Minibinder against UPF0102 protein GMO_11070: what each swap does at the interface

The most distinctive residue of this site is a phenylalanine at the very end of the target chain, an exposed aromatic beside a helix that mixes greasy and polar side chains. The target is UPF0102 protein GMO_11070 from Acetobacteraceae, and the binder is an 85-residue helical minibinder. The structures come from a model and the binding effects from scoring those modelled interfaces; nothing here is measured.

Target: MRSLKTPQIRGIQAHFSGLNAESVAARLLKQQGLEILAHRLKTPCGEIDLVVSDSQWLIAVEVKQRRTLQESATSLTARQSQRLLAAFDYVLQTRPDWHRPSTRFDLIIVDQQGSARRIQDALRQF
Starting binder: MSLLEFLKKIKISKLDANGLKNRISVRLKDYYKKAKTKRQKKKLKKMYKFVQKNLRNVDKKEMKKVLKKMKKEAKKYDKIVKEEQ

Computed backbone of the complex, before any changes:
Amino acid sequence: MRSLKTPQIRGIQAHFSGLNAESVAARLLKQQGLEILAHRLKTPCGEIDLVVSDSQWLIAVEVKQRRTLQESATSLTARQSQRLLAAFDYVLQTRPDWHRPSTRFDLIIVDQQGSARRIQDALRQF
Amino acid sequence: MSLLEFLKKIKISKLDANGLKNRISVRLKDYYKKAKTKRQKKKLKKMYKFVQKNLRNVDKKEMKKVLKKMKKEAKKYDKIVKEEQ
Repeated sequence: MRSLKTPQIRGIQAHFSGLNAESVAARLLKQQGLEILAHRLKTPCGEIDLVVSDSQWLIAVEVKQRRTLQESATSLTARQSQRLLAAFDYVLQTRPDWHRPSTRFDLIIVDQQGSARRIQDALRQF
Repeated sequence: MSLLEFLKKIKISKLDANGLKNRISVRLKDYYKKAKTKRQKKKLKKMYKFVQKNLRNVDKKEMKKVLKKMKKEAKKYDKIVKEEQ
């Protein structure tokens, strides 16, 4: 049985038999202490795979499925980034109850074995 | 839509300081991603830092002052974009 890897344990993978990539990502985020506010949130500007929060952060999460986690080093494309930013702007306009002190965008890569890696602040430009 | 037009449409009465900060911050990230030149990026970065610094635990009076300043800076940014088209 494989488990979700922490940064200090190389090669350990979580195996989520019967789960799709978004379910794997949601479980990873919950294990890391985040609350899931929405799954596959539709907006006029596009869909956000997951919206999650803790006391400090409201986080839009993009989930990508790849053959291996080495491919998970791929960043978001410009088009994907623009769509995600526009969709999140809509969320901030329409859900004042979700506001937190800060916002962030995270990327989660899930491989074919059910292992997952979270890339925090995947749209950092500043 | 221009950055100034975005700022003019914000209904500040419906937001607290974090909400205003977050709305402007997300839009500035979008513009930064689309920016064509280093000059445009530098201006947006300066505006982002200003928003992060000046919308901390402030009341509606201060929020209005910050938004007014941001509109002035957005006008300058929009001019830069037109000059560099």

That phenylalanine is Phe126. Next to it runs the target helix with Ser81, Gln82, Leu85, Ala86, Phe88, Asp89, Leu92 and Gln93, and at the far end of the site lie His99, Arg100 and Pro101 in a loop. Helix 2 of the binder covers most of this surface. In the starting model, binder Asn18, Lys21 and Asn22 sit at the loop end, Arg23, Val26, Arg27 and Asp30 follow the target helix, and Lys29 and Tyr32 reach Phe126, with help from Lys45 and Tyr48 on helix 3. Each variant below is compared with the baseline, meaning the best design so far.

1. The first variant is Tyr32Arg, on binder helix 2. It is predicted to be tolerated, with no real change, so the baseline stays as it was. Tyr32 touches target Gln125 and Phe126; Arg32 keeps Phe126 and gives up Gln125. Binder Leu28 and Leu44 now also reach Phe126, while Val26 loses Phe88. A long arginine can still lie against an aromatic ring, which probably helps to keep the balance even.

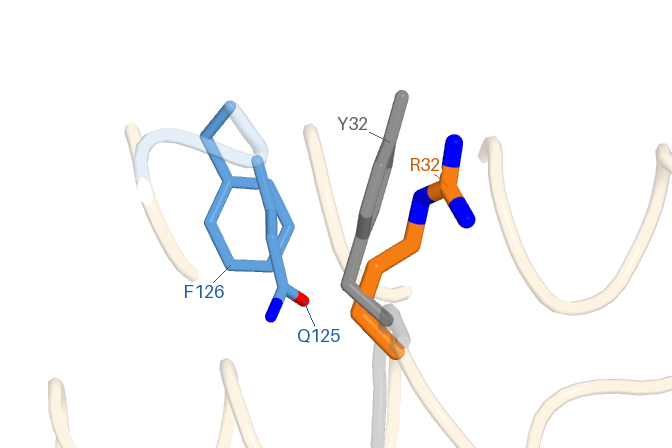
Close-up of Tyr32Arg near target Gln125 and Phe126, with the old side chain in gray, the new one in orange and the target's residues in blue. In every panel, a dashed line is a polar contact in that particular model; the text follows the consensus of the predictions, so the two can differ.

2. Next comes Asp30Met, also on helix 2. The variant is a better predicted binder and becomes the new baseline. Asp30 touches only Leu85 of the target, whereas Met30 reaches Leu85, Ala86 and Asp89. A likely reason is that a long, nonpolar side chain suits Leu85 and Ala86 better than a short, charged one does.

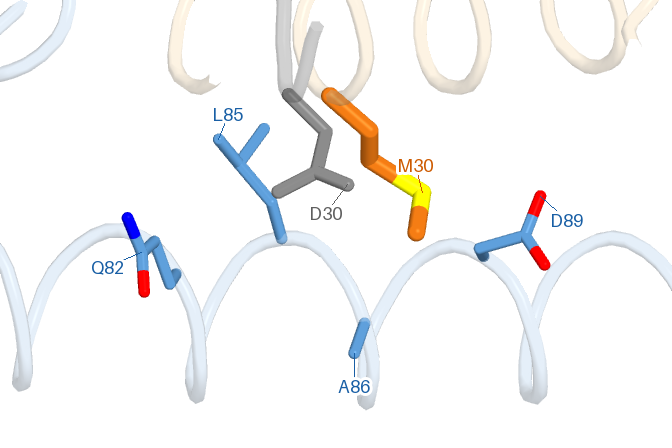
Close-up of Asp30Met with target Gln82, Leu85, Ala86 and Asp89.

3. Met30Glu puts an acid back at the same position, one carbon longer than the original aspartate. It is predicted to be damaging, and the baseline keeps Met30. Glu30 holds on to Leu85 but loses Ala86, and its negative charge now sits close to that of target Asp89. Repulsion between the two is a plausible cost. Elsewhere, binder Asn22 loses its contact with Ser102.

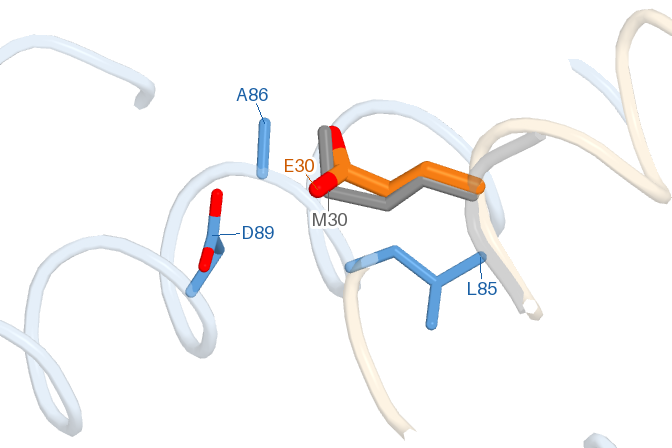
Close-up of Met30Glu with target Leu85, Ala86 and Asp89.

4. Lys14Arg changes a loop residue of the binder, keeping its positive charge. It is predicted to be tolerated, about level with the baseline, which is unchanged. Lys14 only grazes target Pro96, and Arg14 has no lasting contact with the target at all. With so little at stake in either form, a neutral result is unsurprising, even though Asn22 again loses Ser102.

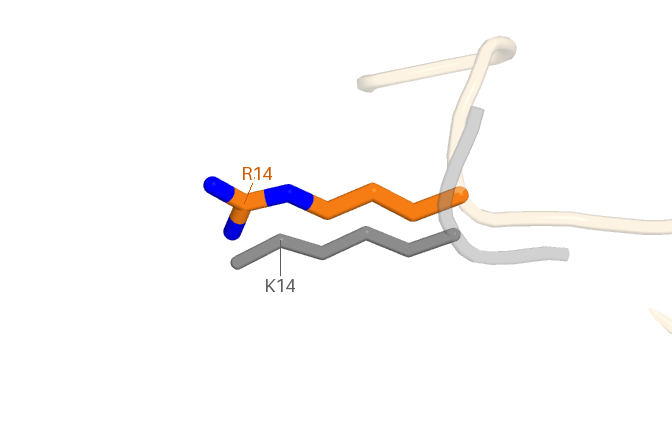
Close-up of Lys14Arg, where no target residue is close enough to be drawn.

5. Val26Thr/Arg27Lys alters two neighbors on helix 2. The pair is a poorer predicted binder, and neither swap is carried forward. The direct contacts hardly show why: Thr26 touches Asp89 and Leu92 just as Val26 does, and Lys27 keeps the salt bridge that Arg27 makes with Asp89. Binder Arg23 even gains a salt bridge to Asp89, while Asn22 loses Ser102. This variant alone cannot say which swap is responsible.

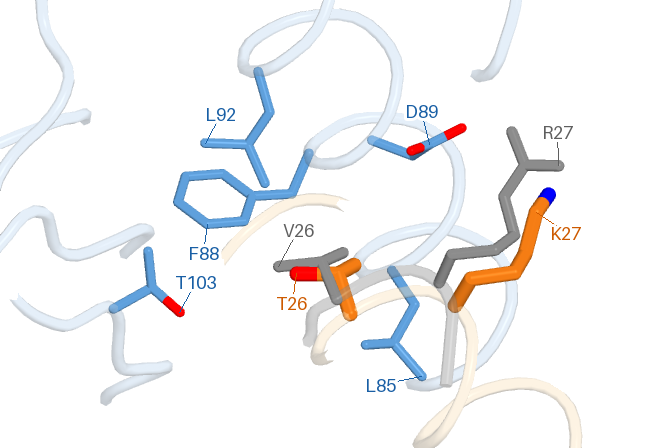
Close-up of Val26Thr/Arg27Lys with target Leu85, Phe88, Asp89, Leu92 and Thr103.

6. Phe6Met moves to helix 1 of the binder. It is predicted to be strongly damaging, so Phe6 stays. Phe6 makes only marginal contact with target Asp89, and Met6 makes none that lasts. Other residues actually gain: Arg23 forms a salt bridge with Asp89, Val26 reaches Leu85, and the backbone of Met30 hydrogen-bonds to Gln82. Only Asn22's contact with Ser102 is lost. The contacts do not explain so large a drop.

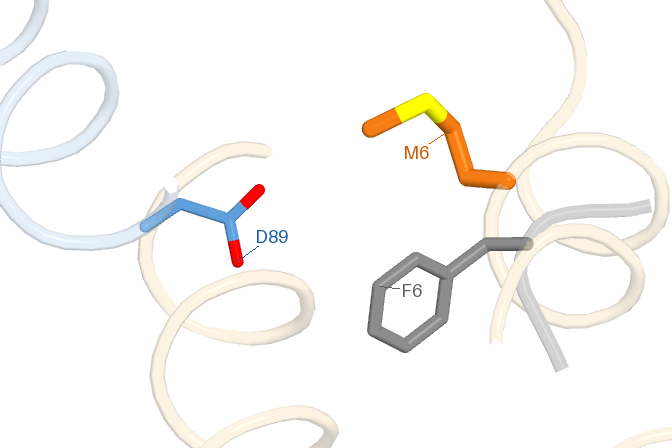
Close-up of Phe6Met with target Asp89.

7. Lys21Phe/Tyr32Asp changes both ends of helix 2. The double variant is predicted to be damaging, and the baseline stands. Lys21 hydrogen-bonds to the backbone of target Pro101; Phe21 cannot replace that bond and instead lies against Arg124. Tyr32 loses Gln125 and Phe126 when it becomes Asp32, which has no stable target contact. The binder also settles in a different pose, so the loss cannot be assigned to either swap.

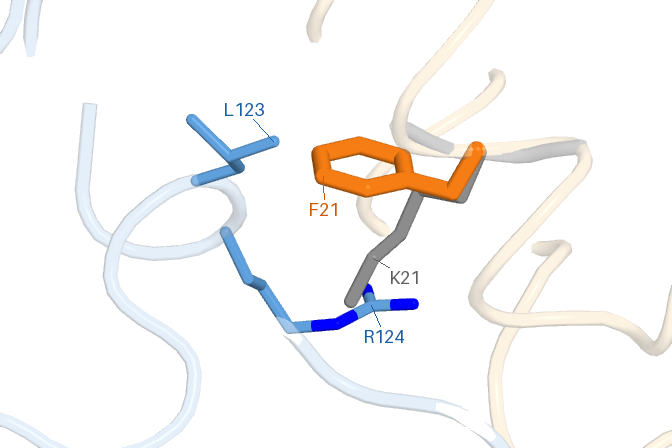
Close-up of Lys21Phe with target Leu123 and Arg124, the old binder laid onto the new pose.

8. Val26Gly/Tyr48Phe pairs a swap on helix 2 with one on helix 3. It is predicted to be strongly damaging, and the baseline is kept. Before the change, Val26 touches Asp89 and Leu92, and Tyr48 touches Phe126. Afterward the model gives no interface that can be trusted, so there are no new contacts to read. Glycine has no side chain to cover Leu92 and tends to loosen a helix, which may contribute, but the two swaps are not separated.

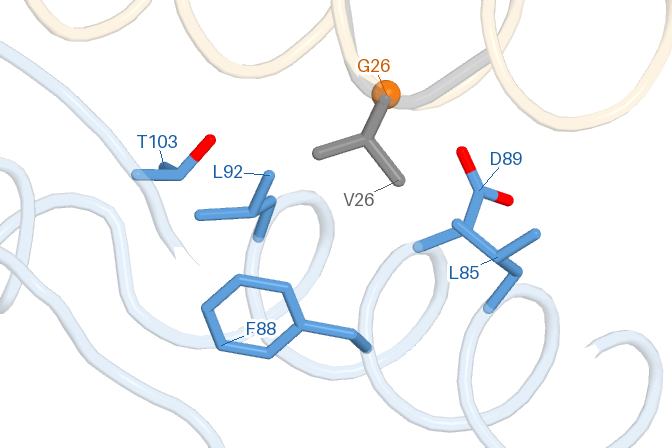
Close-up of Val26Gly with target Leu85, Phe88, Asp89, Leu92 and Thr103, the variant laid onto the earlier design's pose.

9. Val26Thr now appears on its own. It is a better predicted binder, and Thr26 joins the baseline. Thr26 keeps Asp89 and Leu92. Around it, Asp16 gains a hydrogen bond to His99 and the backbone of Lys33 gains one to Gln82, while Lys21 loses its bond to the Pro101 backbone and Asn22 loses Ser102. A side chain part methyl, part hydroxyl plausibly suits a leucine next to an aspartate. Variant 5 started from the same baseline and added only Arg27Lys, so that swap looks like the costly half of the pair.

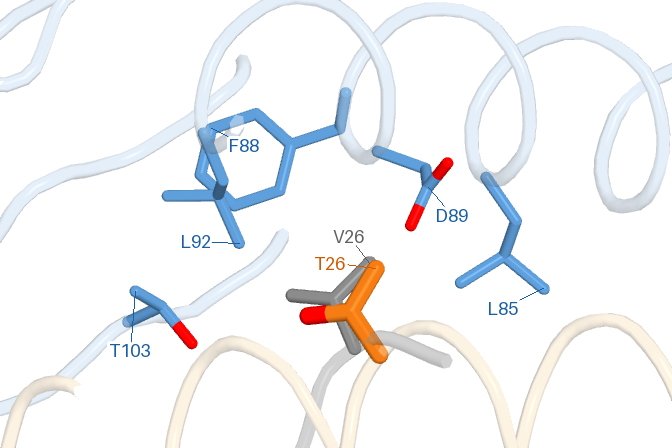
Close-up of Val26Thr with target Leu85, Phe88, Asp89, Leu92 and Thr103.

10. Arg23Ser shortens a helix 2 side chain sharply. It is predicted to be strongly damaging, and Arg23 remains. Arg23 lies along Leu92 and Gln93 of the target; Ser23 makes only passing contact with Asp89 and Leu92. The likely problem is reach, since serine is too small to cover the same surface. Asp16 also loses its bond to His99, and a new contact between Lys33 and Gln82 does not make up for it.

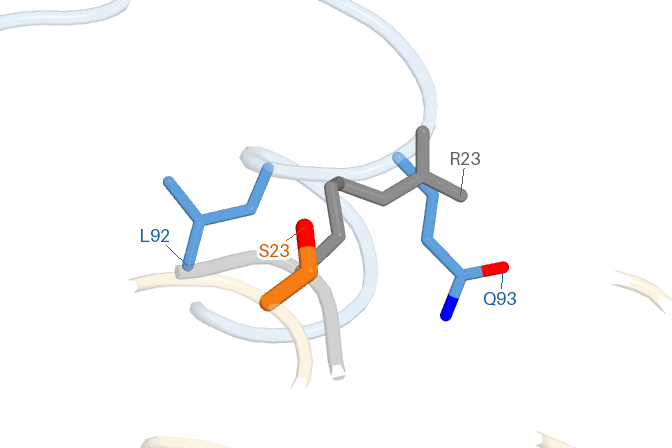
Close-up of Arg23Ser with target Leu92 and Gln93.

11. Met30Lys returns to position 30, this time with a positive charge. It is predicted to be strongly damaging, and Met30 is retained. Met30 covers Leu85, Ala86 and Asp89, but no reliable pose emerges for Lys30. An opposite charge near Asp89 might have looked attractive, yet it evidently does not compensate in the prediction, perhaps because the nonpolar surface is served less well.

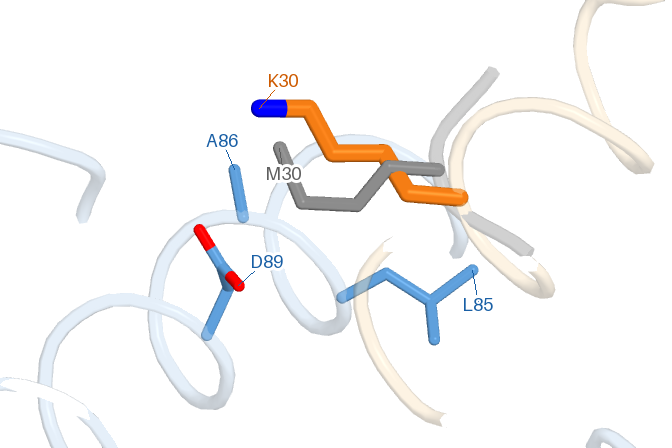
Close-up of Met30Lys with target Leu85, Ala86 and Asp89.

12. Met30Asn tries a short, polar, uncharged side chain there. This too is predicted to be strongly damaging, and the baseline does not move. Again the contacts with Leu85, Ala86 and Asp89 have no trustworthy replacement in the model. Since asparagine carries no charge, charge alone cannot be the whole story at this position; lost nonpolar cover is the simpler inference.

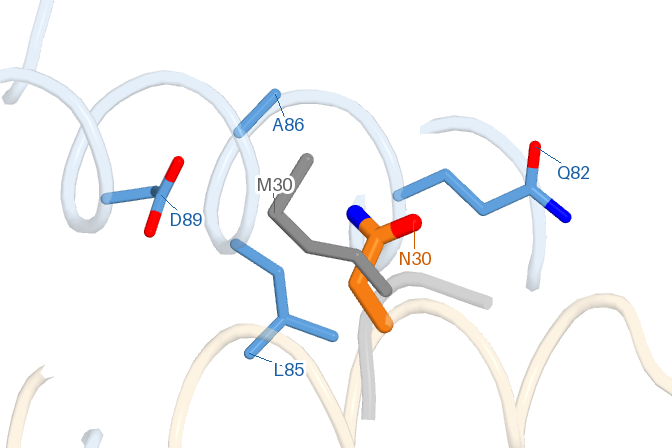
Close-up of Met30Asn with target Gln82, Leu85, Ala86 and Asp89.

13. Asn18Ser/Lys33Val changes two positions along helix 2. The variant is a better predicted binder, and both swaps enter the baseline. Ser18 keeps Pro101 and adds a hydrogen bond to His99. Lys33 touches Ser81 and Gln125 and bonds to Gln82 through its backbone; Val33 instead rests against Gln82 and Leu85. A nonpolar side chain beside Leu85 makes sense, but this result does not show how the gain is shared.

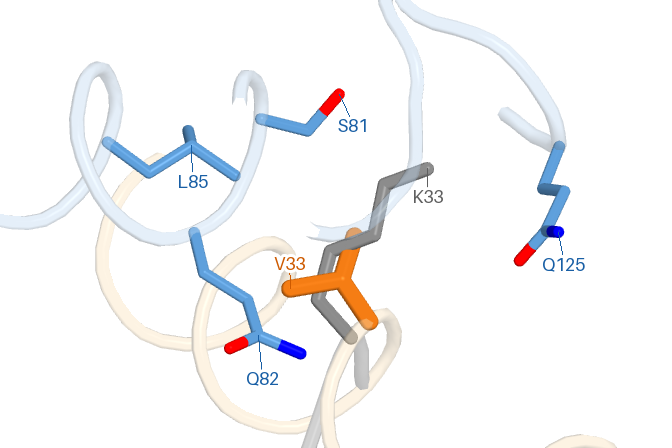
Close-up of Lys33Val with target Ser81, Gln82, Leu85 and Gln125.

14. Lys29Arg/Lys34Phe swaps two more lysines of helix 2. It is a poorer predicted binder, so both lysines stay. Arg29 keeps Leu85 and Phe126 and adds Leu123 and Gln125, while Phe34 touches Gln82, just as Lys34 does. More contacts do not bring a better prediction here, and the contacts leave the reason open. Placing a large aromatic against a polar glutamine may be a poor trade, though the swaps are not tested apart.

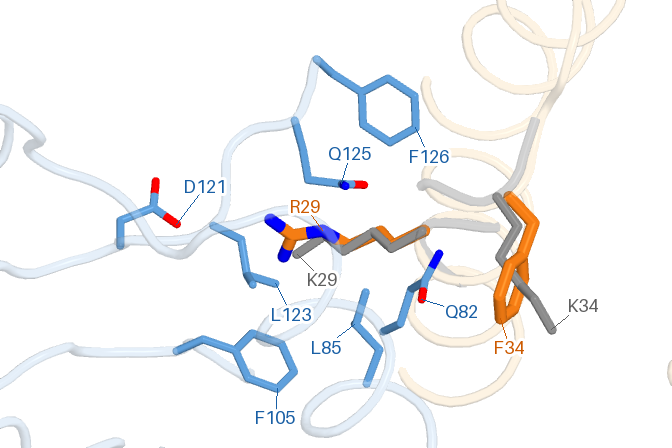
Close-up of Lys29Arg/Lys34Phe with target Gln82, Leu85, Phe105, Asp121, Leu123, Gln125 and Phe126.

15. Lys21Glu/Tyr48Phe combines a charge reversal on helix 2 with the loss of a hydroxyl on helix 3. It is predicted to be strongly damaging, and neither swap is kept. Lys21 gives up its hydrogen bond to the Pro101 backbone, and Glu21 finds no steady contact. Phe48 still meets Phe126, as Tyr48 does. The visible loss is therefore at position 21, which makes it the likelier culprit without proving it.

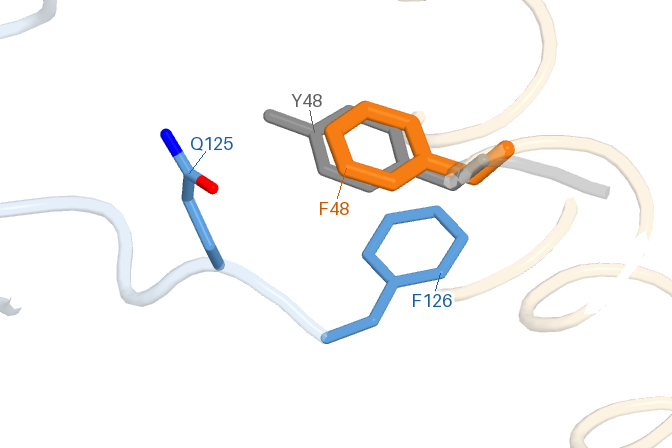
Close-up of Tyr48Phe with target Gln125 and Phe126.

16. Ser18Asn restores the original residue at position 18. It is predicted to be tolerated, roughly equal to the baseline, which keeps Ser18. Asn18 retains Pro101 but loses the hydrogen bond to His99, so that bond seems to add little. By inference, most of the gain in variant 13 comes from Lys33Val.

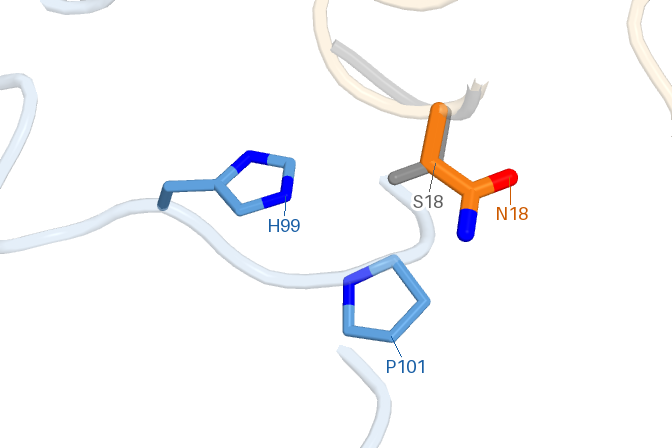
Close-up of Ser18Asn with target His99 and Pro101.

The best design is therefore the baseline from variant 13, which carries Asn18Ser, Val26Thr, Asp30Met and Lys33Val. It is a far better predicted binder than the starting design, and its modelled interface is confident.

Final binder: MSLLEFLKKIKISKLDASGLKNRISTRLKMYYVKAKTKRQKKKLKKMYKFVQKNLRNVDKKEMKKVLKKMKKEAKKYDKIVKEEQ

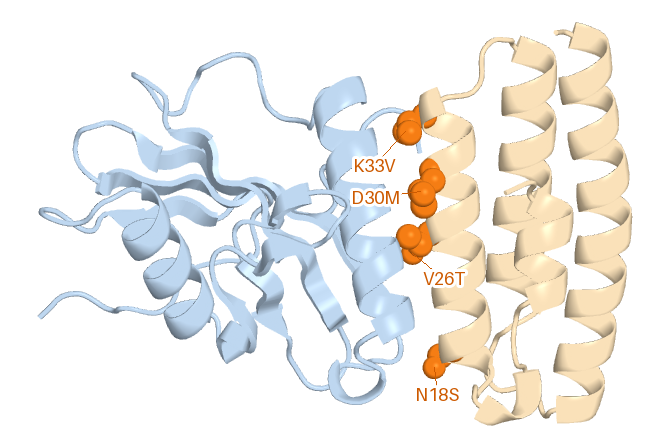
The whole final complex, with the target in pale blue, the binder in pale orange and the side chains that differ from the start as orange spheres.

What this target wants, as far as the predictions go, is a binder helix whose side chains change character along its length. Beside Leu85 and Ala86 they favor nonpolar groups: methionine at position 30, where aspartate, glutamate, lysine and asparagine all do worse, and probably valine at 33. Near Asp89 and Leu92 they favor threonine at 26 over valine, arginine at 27 over lysine, and a long arginine at 23 rather than serine. At the loop end, lysine at 21 bonds to the Pro101 backbone, and both variants that replace it fare worse, though each carries a second swap. Serine and asparagine serve about equally at 18. Phe126 accepts either tyrosine or arginine from position 32; aspartate there appears only in a losing pair. The predictions advise against acids near Asp89, short polar residues at 23 and 30, and changes to Phe6, whose importance the contacts leave unexplained.